Substitutions in a minibinder against an adhesin head GIN domain protein

The target is a putative auto-transporter adhesin head GIN domain-containing protein from Archangiaceae.

Target sequence, possibly a single domain of the protein: MSANKSSLAQATAAQTGSSGNLTTQERPVGPFSQVENDTLLPVFIVDGPQSVSVTVDANLQSKVLTTVKDGVLTITTSEFIAEVEDGSKVQISATALSAITVAGSGPVSATITPAANLALSVKSSGILSFNGTAQAVNAQVSGSGGMFLQGTTQSLDTQLRSSGYLDARLLPVSGAASLINEGSGPLTATANGTVSIELRSSGLITWFGSATVTKRVRTGSGLIIHLP

Starting minibinder sequence: MLKIHIKYKYKGLEGDEKLPLETEEKLTEDDKKKILKTQGKPILIYLLYKKGLKPDFAEVEDLIIEIEDEDGNIVEVKQEDLESFISN

Backbone model:
């Protein structure tokens, strides 16, 4: 019984991504303060004691790697996985995360109170969603995916370098906001303290709010739009 | 002053909003269309959010979105031409 299923699963795993039997495995790992998703799996991050679990088809569990090095939890695969069953995911709880990176096609959704300085990065086609009360956020989009930020923050430093998007309109910035668009996609924010704006490309910078403009530099063909 | 005019129905509620649009650039018709296409959905979602509603663009009906300039000239785009934003 088990040997026949294993042989068939091996042959079909080379051609398919699942066997239709979701299992959840706890992954004890060393301490981390940063998370990187290099996979197609959706990742959900919440506040709480450190915990990592992986829900995937049983035959894929050994192929999804959860590795901590230098305080960074990286989720990777040991081989190409074309697709996964609905309900496949990685669930993470942690405290005071200082960085989240999307480097695969899978989304990361984080509802957390981060460290004082939070770095958010999208380097791929995946999407990063953040909801929380932050102090200083540095957000960068260099892939074709996107970033959606909501909650509040004291300061925000943003860079868009791609055809992707960076949407921070639901993250009111009470202090300094810096908006730099070097890509073709839209960069959007809500600023109520000060705002520094630099448009170097064909993309758009759209900002809401009452901030005082401390810098406005436009060297590209794109547009800087303000909705008070 | 340039304005973005948005009219819509959302779950039985009607909206009719005129938002000031400030820019230092002179906008061509193509520029206005680009603004509407890329910012139309995000602006509407923001308006719904400010009204205390959970935004869901699929529930938006009868959408009219246009830019009106200082002289009353109007540029509009079709709802089907609006670019998507992914928002959670």
């Amino acid at each position: 019984m088990s040997a026949n299923k294993s042989s068939l699963a091996q042959a079909t795993a080379a051609q398919t991504g699942s066997s239709g039997n979701l299992t959840t495995q706890e992954r004890p790992v060393g301490p981390f303060s940063q998370v990187e998703n290099d996979t197609l799996l959706p990742v959900f991050i919440v506040d709480g004691p450190q915990s990592v679990s992986v829900t995937v088809d049983a035959n894929l569990q050994s192929k999804v790697l959860t590795t901590v090095k230098d305080g960074v939890l990286t989720i990777t695969t040991s081989e190409f996985i074309a697709e996964v069953e609905d309900g496949s995911k990685v669930q993470i709880s942690a405290t005071a995360l200082s960085a989240i990176t999307v480097a695969g096609s899978g989304p990361v959704s984080a509802t957390i109170t981060p460290a004082a300085n939070l770095a958010l990065s999208v380097k791929s086609s995946g999407i990063l969603s953040f909801n929380g009360t932050a102090q200083a956020v540095n957000a960068q989009v260099s892939g074709s995916g996107g970033m959606f930020l909501q909650g509040t923050t004291q300061s925000l430093d943003t860079q868009l370098r791609s055809s992707g998007y960076l949407d921070a309109r639901l993250l009111p910035v009470s202090g300094a906001a810096s908006l730099i668009n070097e890509g073709s996609g839209p960069l959007t924010a809500t600023a109520n303290g000060t705002v520094s704006i630099e448009l170097r490309s064909s993309g758009l910078i759209t900002w809401f709010g009452s901030a005082t403009v401390t810098k406005r530099v436009r060297t590209g063909s794109g547009l800087i739009i303000h909705l008070p | 002053m340039l304005k973005i005019h948005i009219k819509y129905k959302y779950k039985g509620l009607e909206g009719d909003e005129k938002l000031p649009l400030e820019t230092e650039e002179k906008l061509t018709e193509d520029d206005k269309k680009k603004i509407l296409k890329t910012q139309g959905k995000p602006i509407l979602i923001y308006l719904l959010y400010k009204k205390g509603l959970k935004p869901d663009f699929a529930e938006v009906e009868d959408l009219i979105i246009e830019i009106e300039d200082e002289d009353g000239n109007i540029v509009e785009v079709k709802q089907e031409d609006l670019e998507s934003f992914i928002s959670n």

Structures and effects alike are computed rather than measured, with each effect judged by comparing predicted interfaces.

The first variant makes three substitutions in the binder: L19V, L21A and T38A. Leu19, on the second strand, rests against target Leu227, while Leu21 in the following loop meets target Ile225, and Thr38 in the first helix grazes target Leu204. Predicted affinity is essentially unchanged, so the starting design remains the incumbent, the design on which each variant is built and against which it is judged. Val19 keeps its contact, and both alanines touch the target only lightly. Binder Thr23 now leans on target Ile225, which may make up for the smaller residue at position 21.

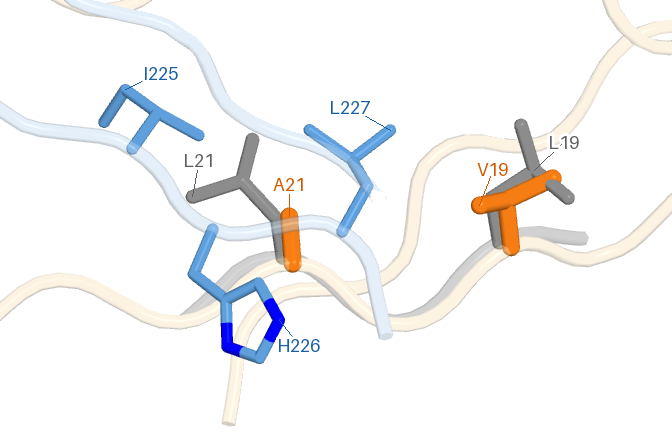
L21A and L19V near target Ile225, His226 and Leu227, with old side chains in gray, new ones in orange and target residues in blue. Here and below, any dashes link polar atoms that lie close in one sampled model; only those that persist from model to model count as bonds in the text.

Y49R replaces a tyrosine in the binder's first helix that lies against target Leu170. The variant is predicted to bind about as well as the incumbent and is not kept. Arg49 only brushes Leu170, and binder Tyr46 loses its contact with target Phe208, suggesting that neither contact is decisive here.

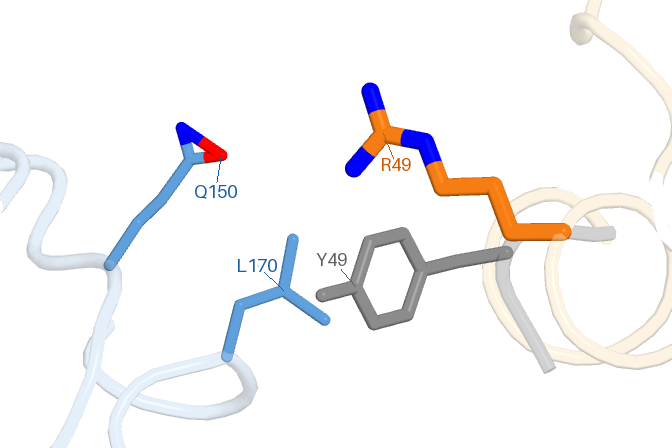
Y49R beside target Gln150 and Leu170.

The next variant combines Y49E with F85R. Binder Tyr49 touches target Leu170, and Phe85, in the binder's C-terminal loop, sits on target Pro186. There is no clear predicted gain or loss, and the incumbent stays. Glu49 still lies against Leu170, while Arg85 skims target Ser163 and Tyr165. Both aromatic rings appear dispensable in this setting.

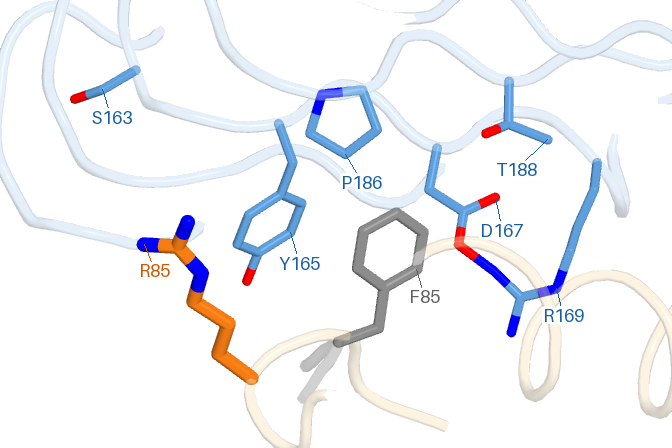
F85R with target Ser163, Tyr165, Asp167 and Pro186.

E24W, F85L and N88Y all fall in binder loops. Glu24 forms a salt bridge with target Arg216, Phe85 contacts target Pro186, and Asn88 has no lasting partner. Predicted affinity is lower, and the variant is dropped. Trp24 lies against Arg216 but cannot pair with its charge, and neither Leu85 nor Tyr88 settles on the target. The binder also shifts, and its Thr23 loses a hydrogen bond to the backbone of target Ile224. Any of the substitutions could contribute to the loss.

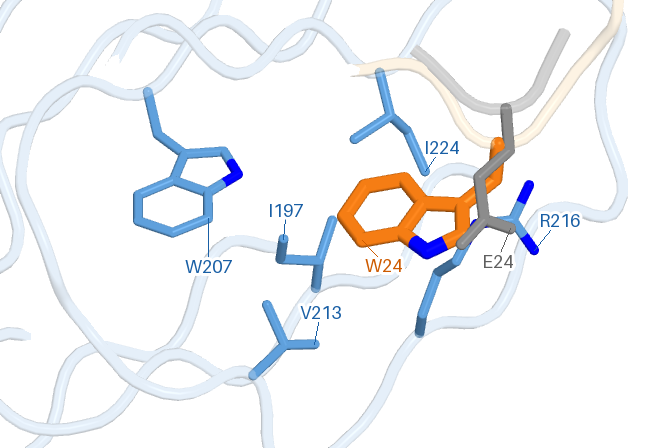
E24W among target Trp207, Val213, Arg216 and Ile224.

P42W and I43Y change neighbours in the first helix. Binder Pro42 touches target Arg169 and hydrogen-bonds to it through the backbone, while Ile43 meets target Phe208. The pair is predicted to weaken binding and is set aside. Trp42 keeps the Arg169 contacts and reaches target Phe148 and Asp167, and Tyr43 adds target Leu227. However, binder Gln39 no longer nestles against target Thr206. The large rings may disturb how the helix sits, so touching more residues need not mean fitting better.

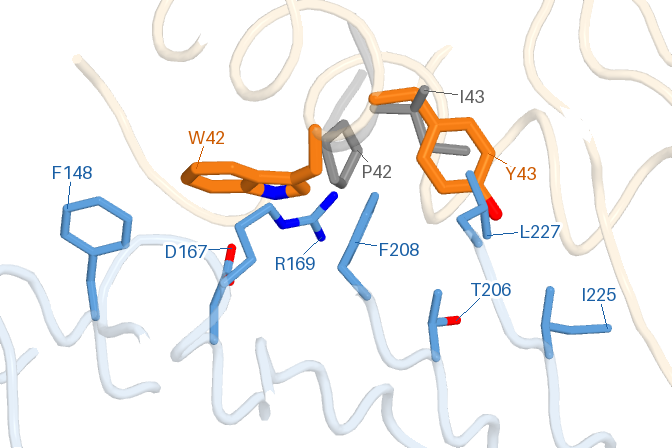
P42W and I43Y with target Phe148, Asp167, Arg169, Phe208 and Leu227.

L21V and T23M alter the loop after the binder's second strand, where Leu21 contacts target Ile225 and Thr23 hydrogen-bonds to the backbone of target Ile224. This variant is predicted to bind worse, so the incumbent stands. Val21 makes only glancing contact. Met23 lies on target Leu223 and Ile225 but gives up the hydrogen bond, and binder Asp31 and Lys34 lose contacts too. Removing the threonine hydroxyl is a plausible cause, though its effect cannot be separated from that of L21V.

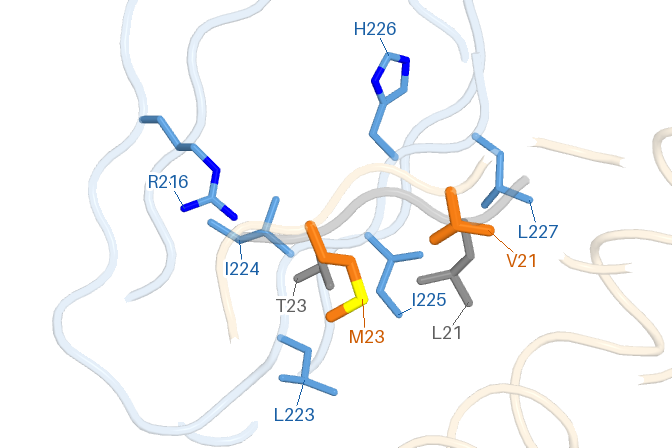
T23M and L21V along target Leu223, Ile224, Ile225 and Leu227.

I86L exchanges one isomer for another in the C-terminal loop, where binder Ile86 touches target Ile127 and Tyr165. Predicted binding stays level, and the substitution is not retained. Leu86 merely grazes Tyr165, which suggests that the original packing contributes little in this design.

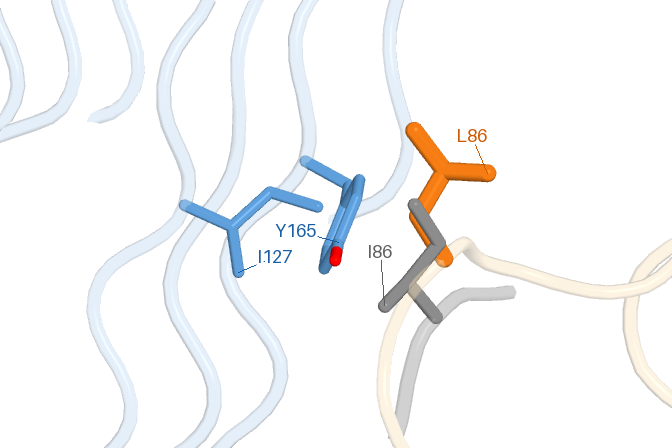
I86L next to target Ile127 and Tyr165.

Y46F removes the hydroxyl from a binder helix residue that contacts target Arg169, Leu170 and Phe208. It makes no appreciable difference to predicted affinity, and Tyr46 stays. Phe46 holds on to Arg169 and Leu170, though not Phe208, so the ring alone seems sufficient here.

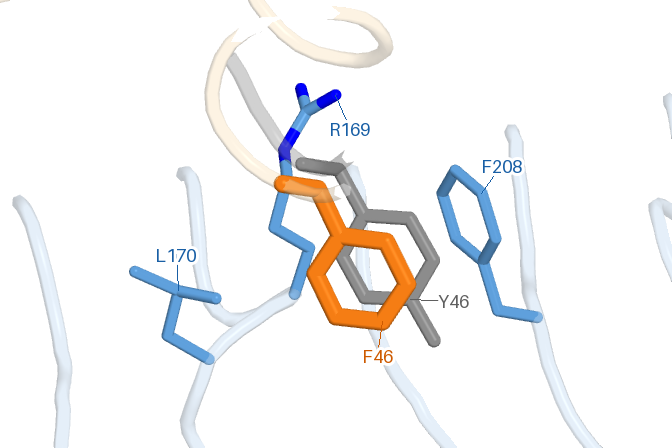
Y46F with target Arg169, Leu170 and Phe208.

E24K reverses the charge of the binder residue paired with target Arg216, and it comes with Y49E, replacing the tyrosine on target Leu170. The result is a predicted tie, leaving the incumbent in place. Lys24 stays against Arg216 despite their like charges, and Glu49 hardly reaches Leu170. The contacts do not explain why losing a salt bridge carries no evident cost.

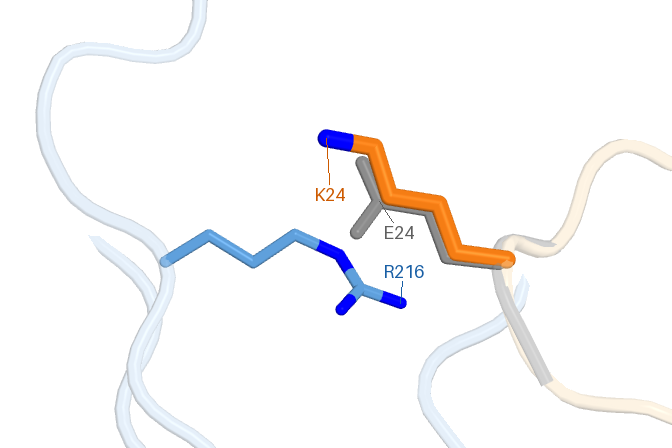
E24K beside target Arg216.

L21I and N88E change binder Leu21, which rests on target Ile225, and the terminal Asn88, which has no stable contact. Predicted affinity is much the same, and neither is adopted. Ile21 covers Ile225 in turn and Glu88 stays unengaged, consistent with a conservative exchange at one site and little involvement at the other.

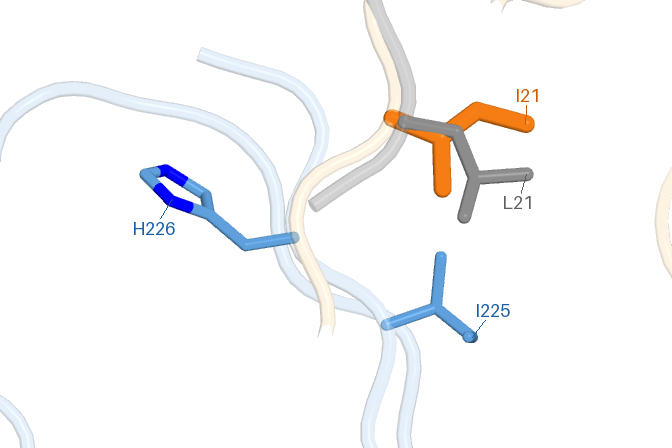
L21I near target Ile225 and His226.

Next, P42N is paired with F85R. Binder Pro42 holds target Arg169 through packing and a backbone hydrogen bond, and Phe85 lies on target Pro186. The variant is predicted to bind better and becomes the incumbent. Asn42 both touches and hydrogen-bonds to Arg169, while Arg85 rests against target Tyr165. Among other changes, binder Gln39 gains a hydrogen bond to target Thr188. A small amide can donate and accept hydrogen bonds, so it plausibly suits this polar patch, but this comparison alone cannot divide the credit.

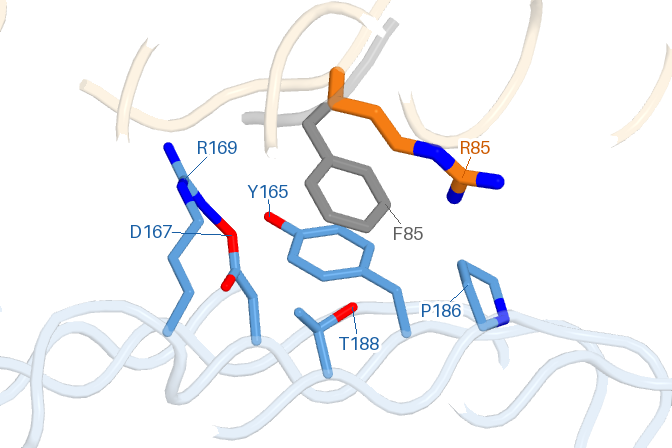
F85R with target Tyr165, Asp167, Arg169 and Pro186.

In the new incumbent, binder Tyr49 touches target Leu170 and Pro172, and Y49M replaces its ring with a flexible chain. The change is predicted to be neutral and is not carried forward. Met49 keeps the Leu170 contact, apparently an adequate substitute, while other contacts along the helix are both gained and lost.

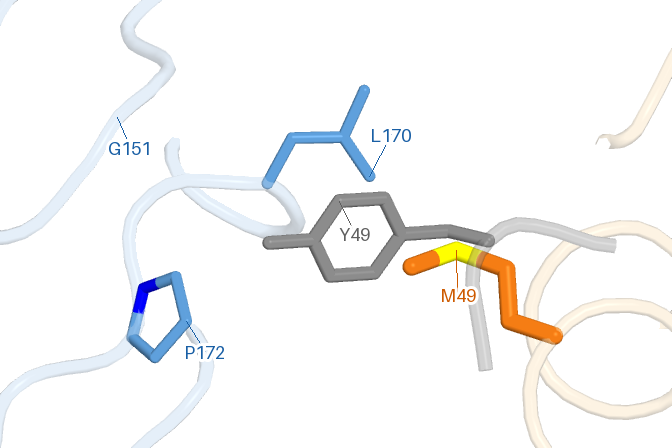
Y49M near target Gly151, Leu170 and Pro172.

I43L moves the branch point of a binder side chain that spans target Phe208 and Leu227. The outcome is a predicted loss, so Ile43 stays. Leu43 keeps Phe208 but lets go of Leu227. Although binder Ile4 picks up that target leucine, reaching it from the helix may matter more. Side chains of equal size and similar hydrophobicity are not always interchangeable.

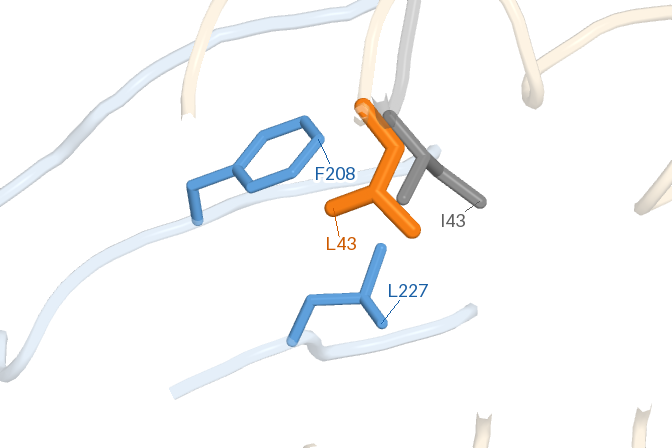
I43L with target Phe208 and Leu227.

I43F puts an aromatic ring in place of the same isoleucine, against target Phe208 and Leu227. Predicted affinity holds steady, and the incumbent is unchanged. Phe43 retains both partners and adds target Ile225, supporting the idea that this position should bridge Phe208 and Leu227. Tyr43 also bridges them, so the earlier loss may stem from its hydroxyl or from the accompanying Trp42.

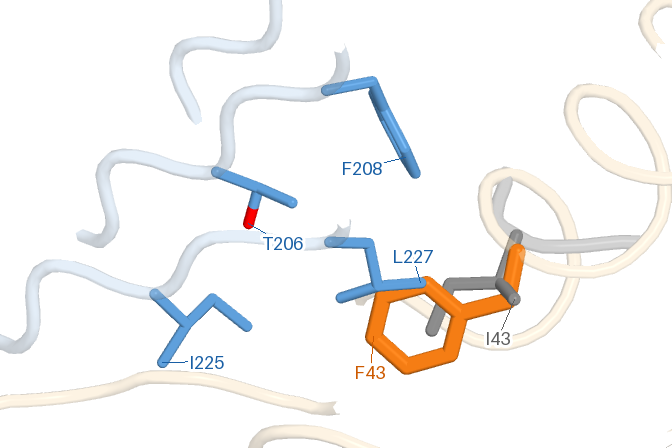
I43F among target Thr206, Phe208, Ile225 and Leu227.

Y49E is now made alone, replacing the binder tyrosine that lies on target Leu170 and Pro172. Predicted affinity is far higher, and this variant takes over as the incumbent. Glu49 forms a salt bridge with target Arg169. Binder Asn42 gives up its hydrogen bond to that arginine, and binder Thr38 settles against target Pro186 and Leu204.

The charge pair is the likely source of the gain, since it is absent from both earlier Y49E variants, which show no benefit. One of them, Y49E with F85R, differs from this design only in having proline at position 42. Asn42 therefore seems to let Glu49 reach the arginine, and a substitution that looks neutral can be worth repeating once its surroundings change.

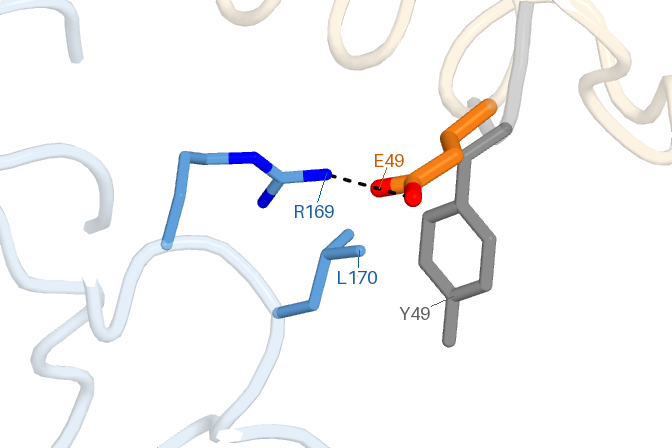
Y49E near target Arg169 and Leu170, with the old binder laid onto the new pose.

K34Y, Q39E and I45F all lie in the binder's first helix. Lys34 hydrogen-bonds to the backbone of target Ser202, Gln39 hydrogen-bonds to target Thr188 and Thr206, and Ile45 brushes target Arg169 and Leu170. Together they are predicted to strengthen binding, and all three pass into the incumbent. Tyr34 lies against target Leu204. Glu39 keeps the threonine hydrogen bonds and adds packing against Thr188 and Leu204, while Phe45 remains marginal. Binder Asn42 regains its bond to Arg169, and binder Arg85 reaches target Phe148. A closer fit around Leu204 and a carboxylate that readily accepts bonds from hydroxyls may both help, but no substitution is isolated.

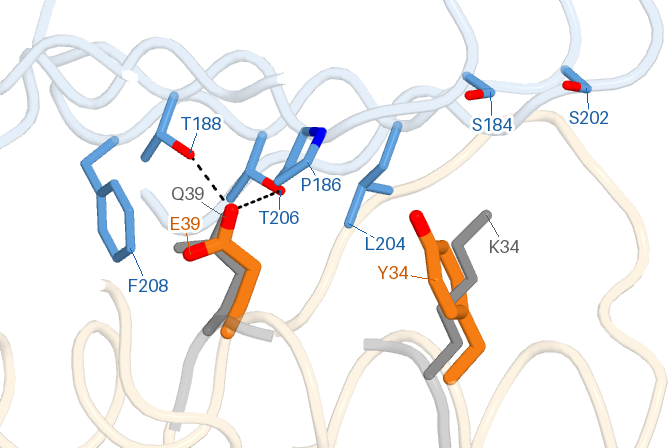
Q39E and K34Y with target Thr188, Ser202, Leu204 and Thr206.

N42P restores the starting proline where binder Asn42 now hydrogen-bonds to target Asp167 and Arg169. The reversion is predicted to bind worse and is discarded. Pro42 offers only a backbone hydrogen bond to Arg169, and binder Glu39 loses its bonds to target Thr188 and Thr206. Binder Arg85 also ends up near the like charge of Arg169. This single change shows that the predictions favor asparagine here, probably both for its own bonds and for how it positions its neighbours.

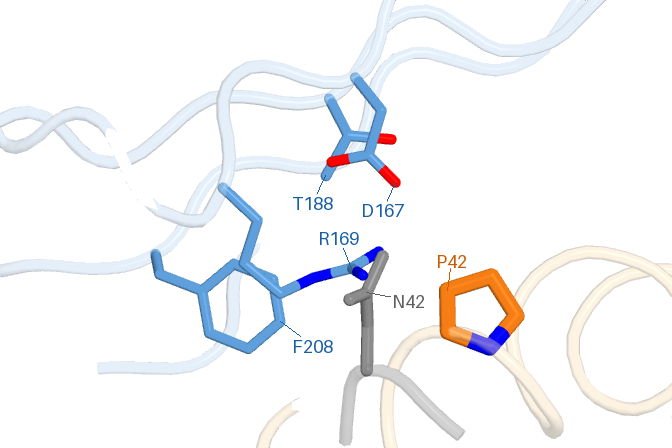
N42P beside target Asp167, Arg169, Thr188 and Phe208.

E39Q and N42Q remove the charge from binder Glu39, which bonds to target Thr188 and Thr206, and lengthen binder Asn42, which bonds to target Asp167 and Arg169. Predicted affinity falls, and the incumbent is retained. Gln39 keeps its hydrogen bonds but no longer packs against Thr188. Gln42 bonds to Asp167 but not Arg169, and binder Thr38 loses its hold on target Pro186 and Leu204. The longer amide may fit poorly, the lost charge may matter, or both.

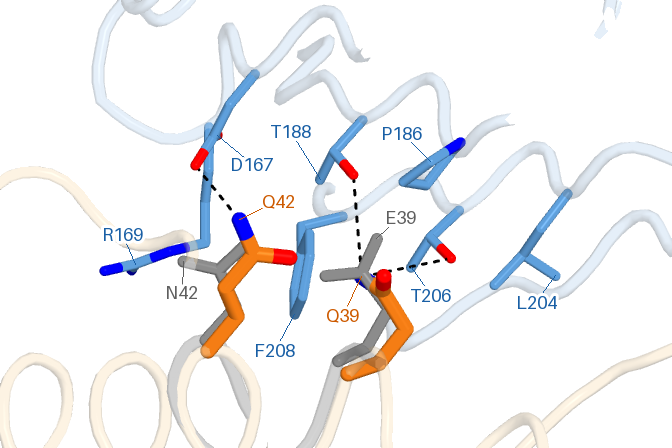
E39Q and N42Q with target Asp167, Arg169, Thr188, Leu204 and Thr206.

The best design overall carries K34Y, Q39E, P42N, I45F, Y49E and F85R. It is predicted to bind far better than the starting design, and its interface is modelled with confidence.

Final sequence: MLKIHIKYKYKGLEGDEKLPLETEEKLTEDDKKYILKTEGKNILFYLLEKKGLKPDFAEVEDLIIEIEDEDGNIVEVKQEDLESRISN

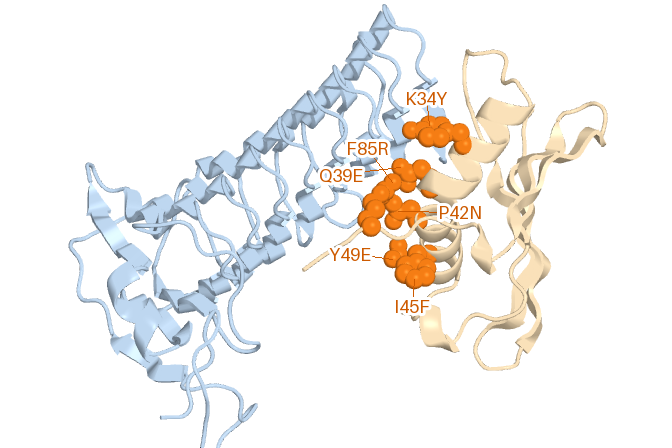
The whole final complex, with the target in pale blue, the binder in pale orange and side chains that differ from the start as orange spheres.

Against this target, the predictions favor a helix with well-matched polar side chains along one face. The best-supported choices are binder Asn42, which bonds to target Asp167 and Arg169, and Glu49, which pairs with that arginine in designs carrying Asn42. Glu39 at target Thr188 and Thr206, Tyr34 on target Leu204 and Arg85, which ends up paired with target Asp167 beside Phe148 and Tyr165, belong to favored combinations, though their separate contributions are unknown.

The predictions also favor hydrophobic cover for target Phe208 and Leu227, supplied by isoleucine or phenylalanine at binder position 43, with an aromatic ring alongside at 46. In the models, the binder's loop follows the target's last strand: Glu22 pairs backbone to backbone with target His226, Thr23 bonds to the backbone of target Ile224, and Glu24 and Glu25 meet the positive patch of target Arg216 and Arg218. Binder positions 19, 21, 86 and 88 appear to tolerate some change, as does the charge at 24.

The predictions argue against proline at binder position 42 and leucine at 43. With less certainty, because these changes come in combinations, they also disfavor tryptophan or glutamine at 42, tyrosine at 43, tryptophan at 24 and replacing the hydrogen-bonding Thr23 with methionine.